Mutating an antibody Fv against an excisionase family protein

A tryptophan on a helix is the most distinctive residue of this site, which also offers aromatic rings, leucines and polar side chains. The target was an excisionase family DNA-binding protein from Halalkalibacter oceani.

Target sequence: MYVTVAELAEYLELPEAYLQQQIQLGHIKAFHDGKQQLINRDQFMWHKEQLDVKRKQLAAEMEEPLPEDWDAKDED

Starting Fv: VH: QVQLVQSGAEVKKPGSSVKVSCKASGYSFEYSIINWVRQAPGQGLEWIGQIDLYIDDINYNAKFQGRVTITVDKSTTTAYMELSSLRSEDTAVYFCAGSPVPTGGYGMHYWGQGTTVTVSS VL: DIQMTQSPSSLSASVGDRVTITCKASQDISDYLAWYQQKPGKAPKFLIYYADNLAWGVPDRFSGSGSGTDFTLTISSLQPEDFATYFCQQARSNPFTFGQGTKLEIK

Structure prediction before any mutation:
Amino acid sequence: MYVTVAELAEYLELPEAYLQQQIQLGHIKAFHDGKQQLINRDQFMWHKEQLDVKRKQLAAEMEEPLPEDWDAKDED
Amino acid sequence: QVQLVQSGAEVKKPGSSVKVSCKASGYSFEYSIINWVRQAPGQGLEWIGQIDLYIDDINYNAKFQGRVTITVDKSTTTAYMELSSLRSEDTAVYFCAGSPVPTGGYGMHYWGQGTTVTVSS
Amino acid sequence: DIQMTQSPSSLSASVGDRVTITCKASQDISDYLAWYQQKPGKAPKFLIYYADNLAWGVPDRFSGSGSGTDFTLTISSLQPEDFATYFCQQARSNPFTFGQGTKLEIK
């Protein structure tokens, strides 16, 4: 699944400026479709899973509701 | 320019501890994973553990659980790995390896020069 | 633990040859596989991540393929500087295990 840098930043909870830097350094491969940069999101599923697990752990310890913008899988 | 510079070689007696340092520069330390990997003479590579500085998570290889401690000093961008109760089979070159998130779960991008630890009586 | 088994353990080849090294996981690791090159006395060098993505600055004569349990590193036209030991590494689950290595010797 290909997404924009802004969409990837929201998905991974990372600053867009940081992701732009990672693309410039060659750590993240980006493809340009003639309009904008696109990135294959599927390669970051492991990071997303670790992030979601950690967010749930922290929320449970603090008894805090998870943010609505957390686009986690509905598994717990 | 990304660099990981490790502390110097160590010679240790069985039963003692060693603490290896790894100073990182040239990238965003707060958005990185620092792995520790060792290589015994003439052997392959063995993962010891990691610290993910973005989500504040530490993971150890169960083989080393109870003997290894990974820490960081964010003010000096330095990671540490301490291995206790040393045995002769712990003789190896110890590497730190840095991975920028989010690709850090897919491989170890930058490697320190290695620290030789020799455990002998 | 997921065991990573490389074949062959060593091989000799000439400059210009096509070389193939395989790596087999003891269970499904999806595409969570990396390849490294290591020369004597040096730290490993990152080559390939996510099974088939070249790391920055790696020559395009290197390629990776495979998914699940069976993976391949290919060097399409061997160069003198490719003399090294190559390791695969699974990044699916703790502990992140490496293959035993494949030593590539240049004739």

Every structure and outcome here was computed, and none was measured at the bench. Residues are numbered sequentially along each chain, not by an antibody convention.

Step 1. Glutamate went in place of heavy-chain Pro100, which lay against target His27 from CDR-H3. This presumably made the binder superior to the starting design, and it was kept. Glu100 hydrogen-bonded to His27, suggesting that the imidazole favored a polar partner, although heavy-chain Tyr106 lost target Phe44.

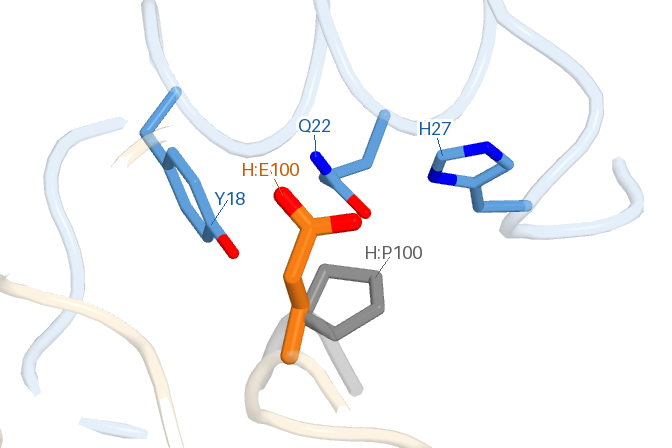
Glutamate (orange) in place of heavy-chain Pro100 (gray), with target Tyr18, Gln22 and His27 (blue). Throughout, dashed lines are the polar contacts of just the one model drawn; only those that persist from model to model count as bonds in the text.

Step 2. Phenylalanine went in place of heavy-chain Tyr31, which covered target Leu14, Pro15 and Tyr18 from CDR-H1. Predicted binding was about maintained, and tyrosine stayed. The new ring touched the same residues, so the hydroxyl seemed dispensable in this background.

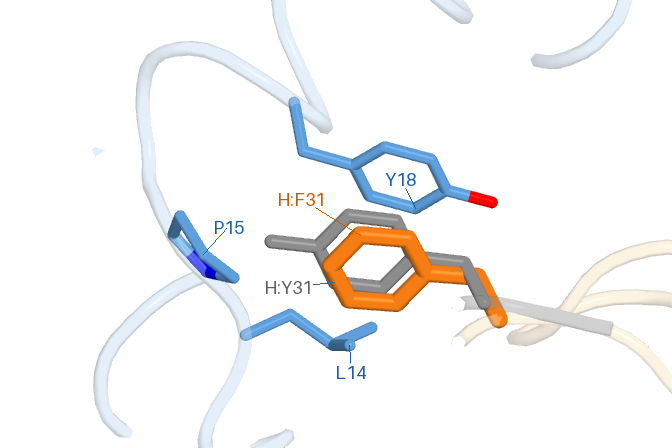
Phenylalanine in place of heavy-chain Tyr31, with target Leu14, Pro15 and Tyr18.

Step 3. Valine in place of heavy-chain Pro102 came with phenylalanine in place of light-chain Ala91. The proline sat in a pocket of target Leu12, Leu14, Leu19, Ile28, Phe44 and His47; the alanine had no lasting contact. The variant was predicted to bind less tightly than the best design so far and was dropped. Val102 reached only target Gln22, Ile28 and Phe44, while Phe91 grazed Trp46. Poorer pocket filling may have mattered, but neither mutation was isolated.

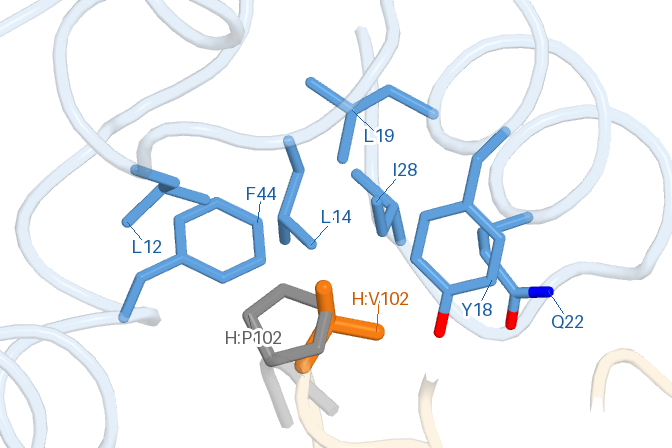
Valine in place of heavy-chain Pro102, with target Leu14, Leu19, Gln22, Ile28 and Phe44.

Step 4. The heavy chain took histidine in place of Glu100, the partner of target His27, and leucine in place of Pro102 in the pocket. The pair presumably made the binder far inferior to the best design so far and was discarded. The Fv could not be placed reliably, leaving no contacts to interpret.

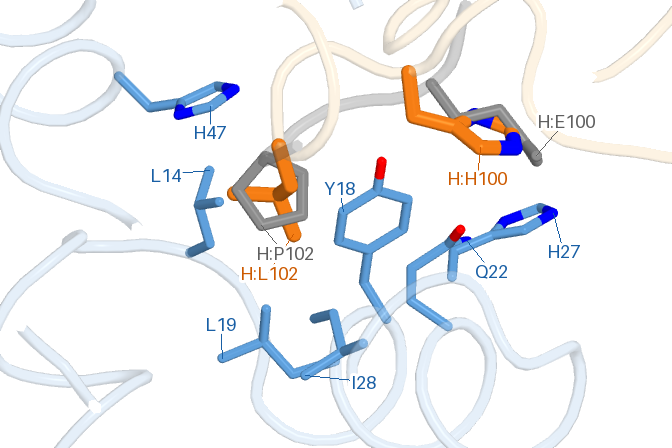
Histidine and leucine in place of heavy-chain Glu100 and Pro102, with target Tyr18, His27 and Ile28.

Step 5. Phenylalanine went in place of heavy-chain Ile55, which rested on target Gln50 and Leu51 from CDR-H2. Predicted binding was reduced, so isoleucine stayed. The ring met target Leu51, Lys54, Arg55 and Leu58 in a shifted pose, and neighboring hydrogen bonds to target Glu13 and Lys54 disappeared. Its bulk probably displaced the loop.

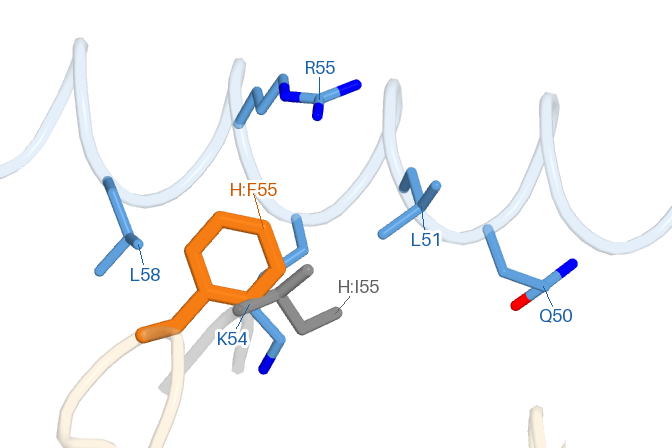
Phenylalanine in place of heavy-chain Ile55, with target Leu51, Lys54, Arg55 and Leu58.

Step 6. Isoleucine went in place of heavy-chain Pro102, the occupant of the leucine-lined pocket. Taken alone, it was expected to bind less tightly than the best design so far, and proline remained. Ile102 touched only target Gln22, Ile28 and Phe44, the pose moved, and heavy-chain Glu100 traded target His27 for Tyr18. The larger side chain apparently seated poorly here.

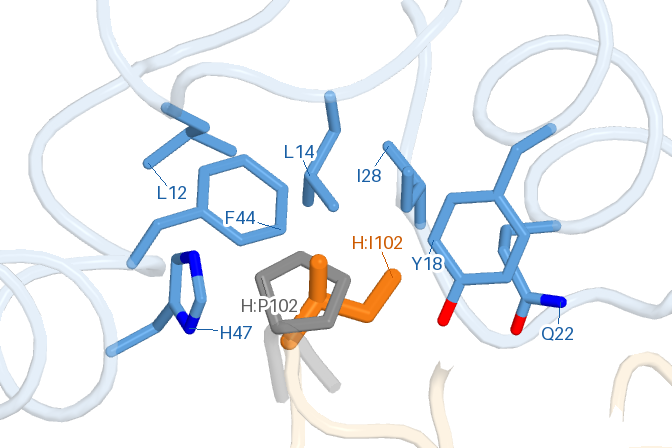
Isoleucine in place of heavy-chain Pro102, with target Gln22, Ile28 and Phe44.

Step 7. Asparagine went in place of heavy-chain Tyr31, whose ring spanned target Leu14, Pro15 and Tyr18. That presumably left the binder inferior to the best design so far, and it was dropped. Asn31 kept only Tyr18, probably being too short and polar for this hydrophobic patch.

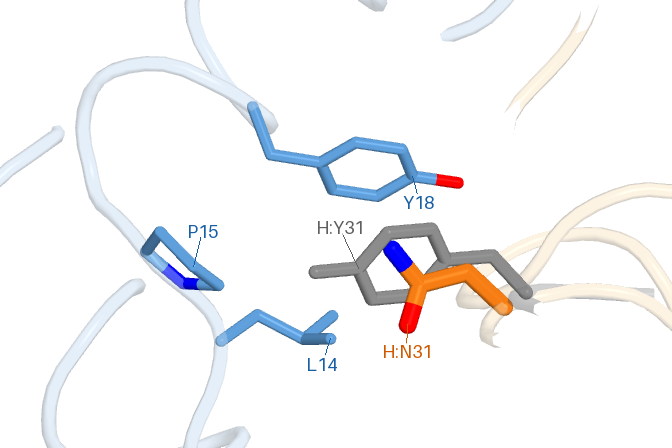
Asparagine in place of heavy-chain Tyr31, with target Leu14, Pro15 and Tyr18.

Step 8. Leucine went in place of heavy-chain Val101, which touched target Leu14 and His47 and made a backbone hydrogen bond to Tyr18. Binding was presumably maintained, and valine stayed. Leu101 kept His47 and the hydrogen bond but lost Leu14, so extra length seemed to buy nothing.

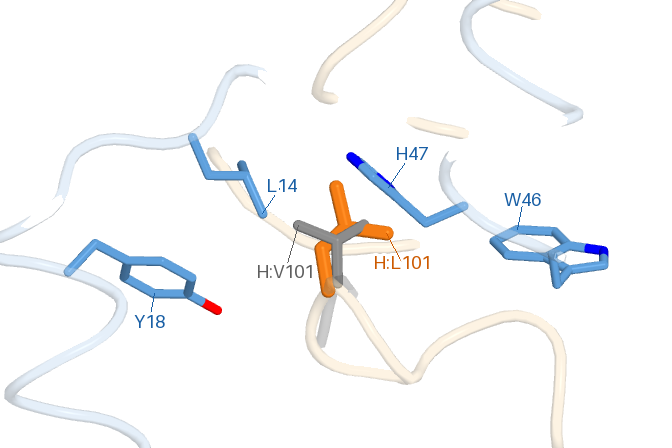
Leucine in place of heavy-chain Val101, with target Leu14, Tyr18 and His47.

Step 9. The heavy chain took serine in place of Gly104, which had no regular partner, and phenylalanine in place of Tyr106, which leaned on target Trp46. The variant was predicted to bind more tightly than the best design so far, and both mutations were carried forward. Ser104 hydrogen-bonded to target Gln43 while Phe106 kept Trp46. The added bond may have helped, but the credit cannot be divided.

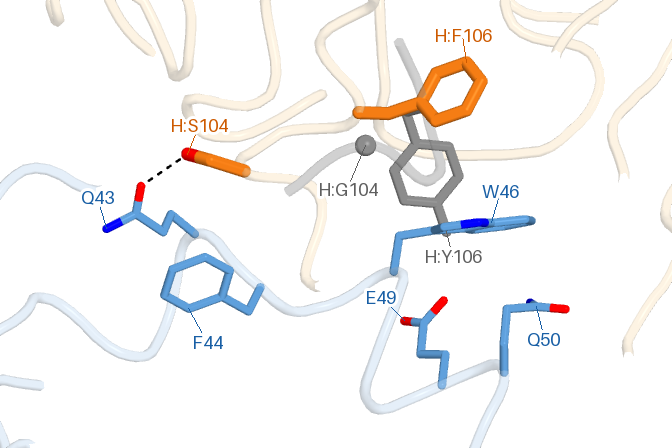
Serine and phenylalanine in place of heavy-chain Gly104 and Tyr106, with target Gln43, Phe44 and Trp46.

Step 10. Tryptophan went in place of heavy-chain Ile55, by then nestled against target His47, Gln50, Leu51 and Lys54. It presumably made the binder inferior to the best design so far and was set aside. Trp55 kept only Leu51 and Lys54, and that lysine exchanged a backbone hydrogen bond with heavy-chain Asp56 for a salt bridge with heavy-chain Asp57. Again a ring seemed too bulky.

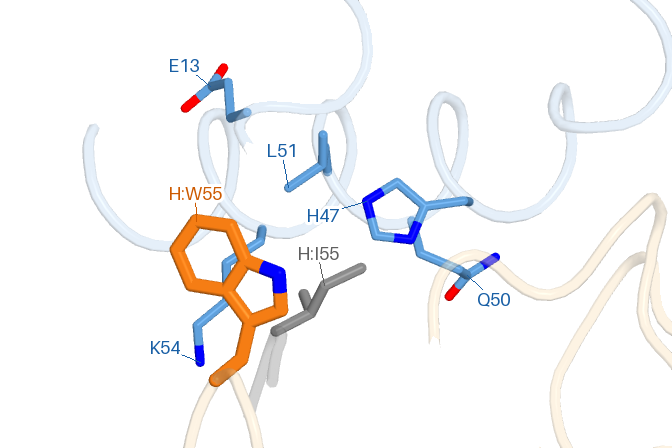
Tryptophan in place of heavy-chain Ile55, with target His47, Gln50, Leu51 and Lys54.

Step 11. Valine went in place of heavy-chain Ile33, a CDR-H1 residue without persistent target contact. Predicted binding was greatly enhanced, and the mutation was kept. Val33 also stayed clear of the target, but heavy-chain Phe106 gained target Gln43 and Phe44, and light-chain Trp56 reached target Gly26. Perhaps the smaller residue let nearby loops settle; its own contacts explain nothing.

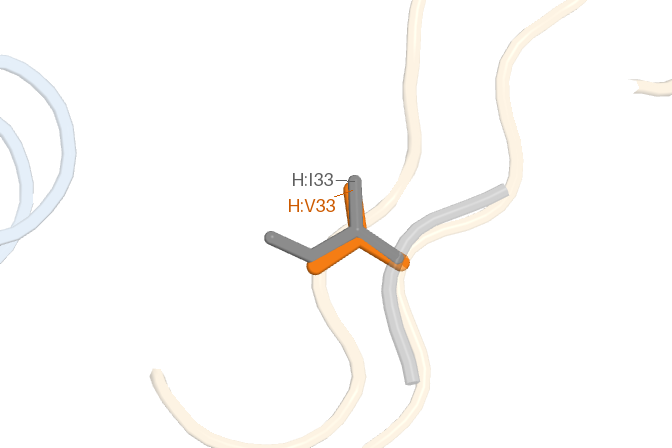
Valine in place of heavy-chain Ile33, with no target residue near enough to draw.

Step 12. Tyrosine went in place of heavy-chain Ile55, still against target His47, Gln50, Leu51 and Lys54. This variant was expected to bind far less tightly than the best design so far and was dropped. Tyr55 hydrogen-bonded to target Leu12, His47 and Lys54, but heavy-chain Gln50 lost target Trp46 and heavy-chain Tyr54 lost its bond to target Glu13. Accommodating the ring apparently cost more than the new bonds returned.

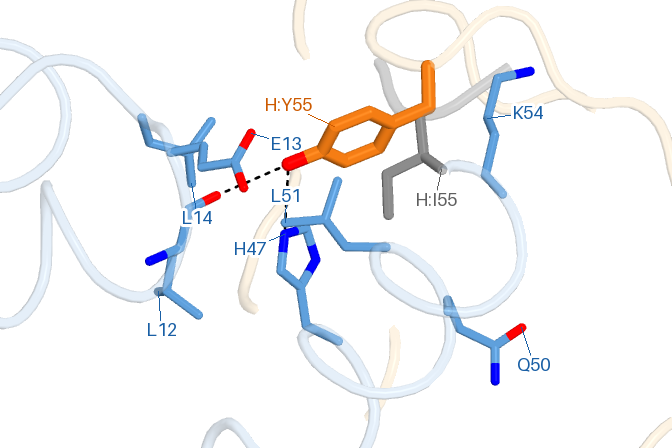
Tyrosine in place of heavy-chain Ile55, with target Leu12, Glu13, His47 and Lys54.

Step 13. Proline went in place of heavy-chain Ser104, which now only brushed target Trp46 and His47. It presumably made the binder far inferior to the best design so far, so serine stayed. Pro104 met target Phe44, but heavy-chain Gln50 and Ile55 lost target Trp46 and His47, respectively. Proline's restricted backbone may have distorted the loop.

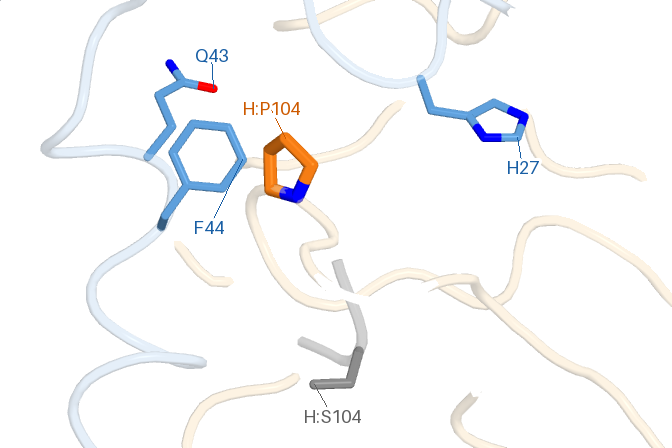
Proline in place of heavy-chain Ser104, the old binder overlaid on the new pose, with target His27, Gln43 and Phe44.

Step 14. Phenylalanine again went in place of heavy-chain Tyr31, now touching target Leu14 and Tyr18. Predicted binding was greatly reduced, and tyrosine remained. Phe31 kept both and added Pro15, while light-chain Trp56 lost target Gly26. These small changes do not explain so large a fall from a previously neutral mutation.

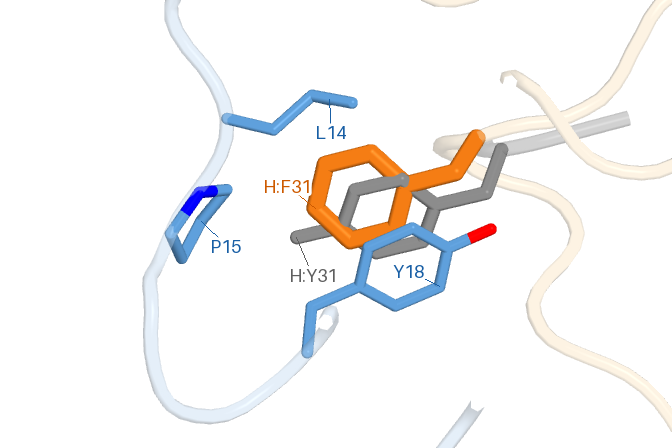
Phenylalanine in place of heavy-chain Tyr31, with target Leu14, Pro15 and Tyr18.

Step 15. Leucine went in place of heavy-chain Ile55, which lay along the target helix from His47 to Lys54. The variant was predicted to bind about as tightly as the best design so far, which stayed unchanged. Leu55 kept target His47, Gln50 and Leu51, consistent with a preference for aliphatic side chains of this size.

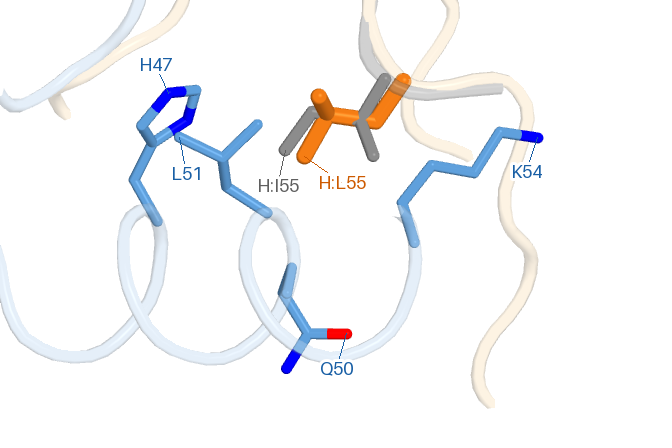
Leucine in place of heavy-chain Ile55, with target His47, Gln50, Leu51 and Lys54.

Step 16. Valine alone went in place of heavy-chain Pro102, still among target Leu12, Leu14, Leu19, Ile28, Phe44 and His47. It presumably made the binder superior to the best design so far and was kept. Unlike in step 3, Val102 held target Leu14 and Leu19, along with Tyr18, Gln22, Ile28 and Phe44, and heavy-chain Glu100 hydrogen-bonded to that tyrosine. The intervening mutations, or the absence of light-chain Phe91, may have let valine seat better.

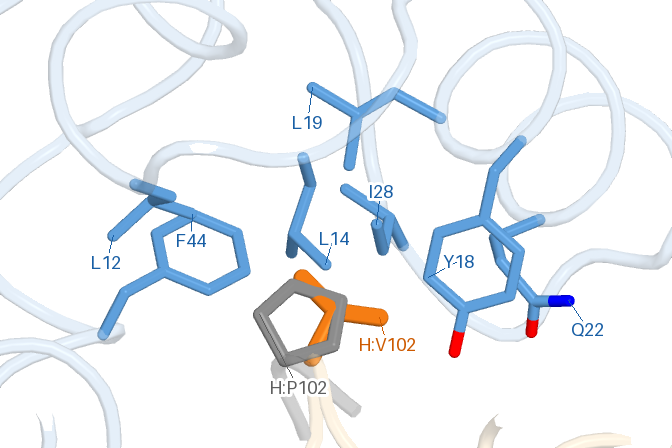
Valine in place of heavy-chain Pro102, with target Leu14, Tyr18, Leu19, Gln22, Ile28 and Phe44.

That design was the overall best, predicted to bind far better than the start. It had acquired heavy-chain Val33, Glu100, Val102, Ser104 and Phe106.

Final Fv: VH: QVQLVQSGAEVKKPGSSVKVSCKASGYSFEYSVINWVRQAPGQGLEWIGQIDLYIDDINYNAKFQGRVTITVDKSTTTAYMELSSLRSEDTAVYFCAGSEVVTSGFGMHYWGQGTTVTVSS VL: DIQMTQSPSSLSASVGDRVTITCKASQDISDYLAWYQQKPGKAPKFLIYYADNLAWGVPDRFSGSGSGTDFTLTISSLQPEDFATYFCQQARSNPFTFGQGTKLEIK

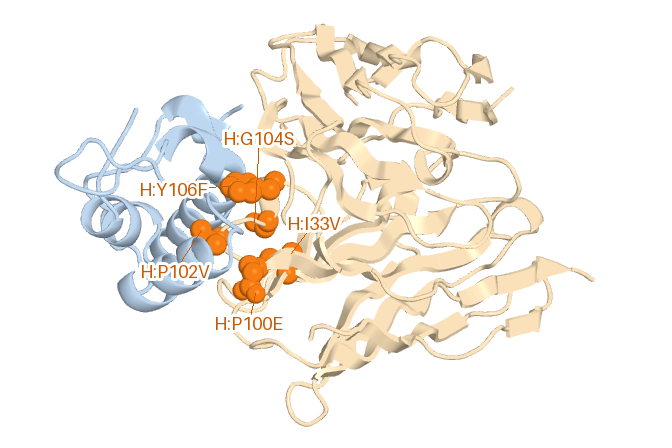
The final complex, target pale blue and binder pale orange, with mutated side chains as orange spheres.

For this target, the predictions favored an interface centered on heavy-chain CDR-H3: a compact hydrophobic residue at 102 for the pocket, an aliphatic one at 101, and glutamate at 100 to accept a hydrogen bond from target Tyr18 or His27. Heavy-chain Ser104 and Phe106 were favored as a pair, the ring ending against target Gln43 and Phe44. Around them, the heavy chain did best with tyrosine at 31, valine at 33, and isoleucine or leucine at 55. Target Trp46 was finally held by heavy-chain Gln50 and light-chain Phe96, neither of which was varied.

The predictions argued against heavy-chain aromatics at 55, proline at 104, replacing Tyr31 and, in the backgrounds tried, anything larger than valine at 102. Preferences at 31 and 102 depended on the rest of the design, so both deserve rechecking after other mutations.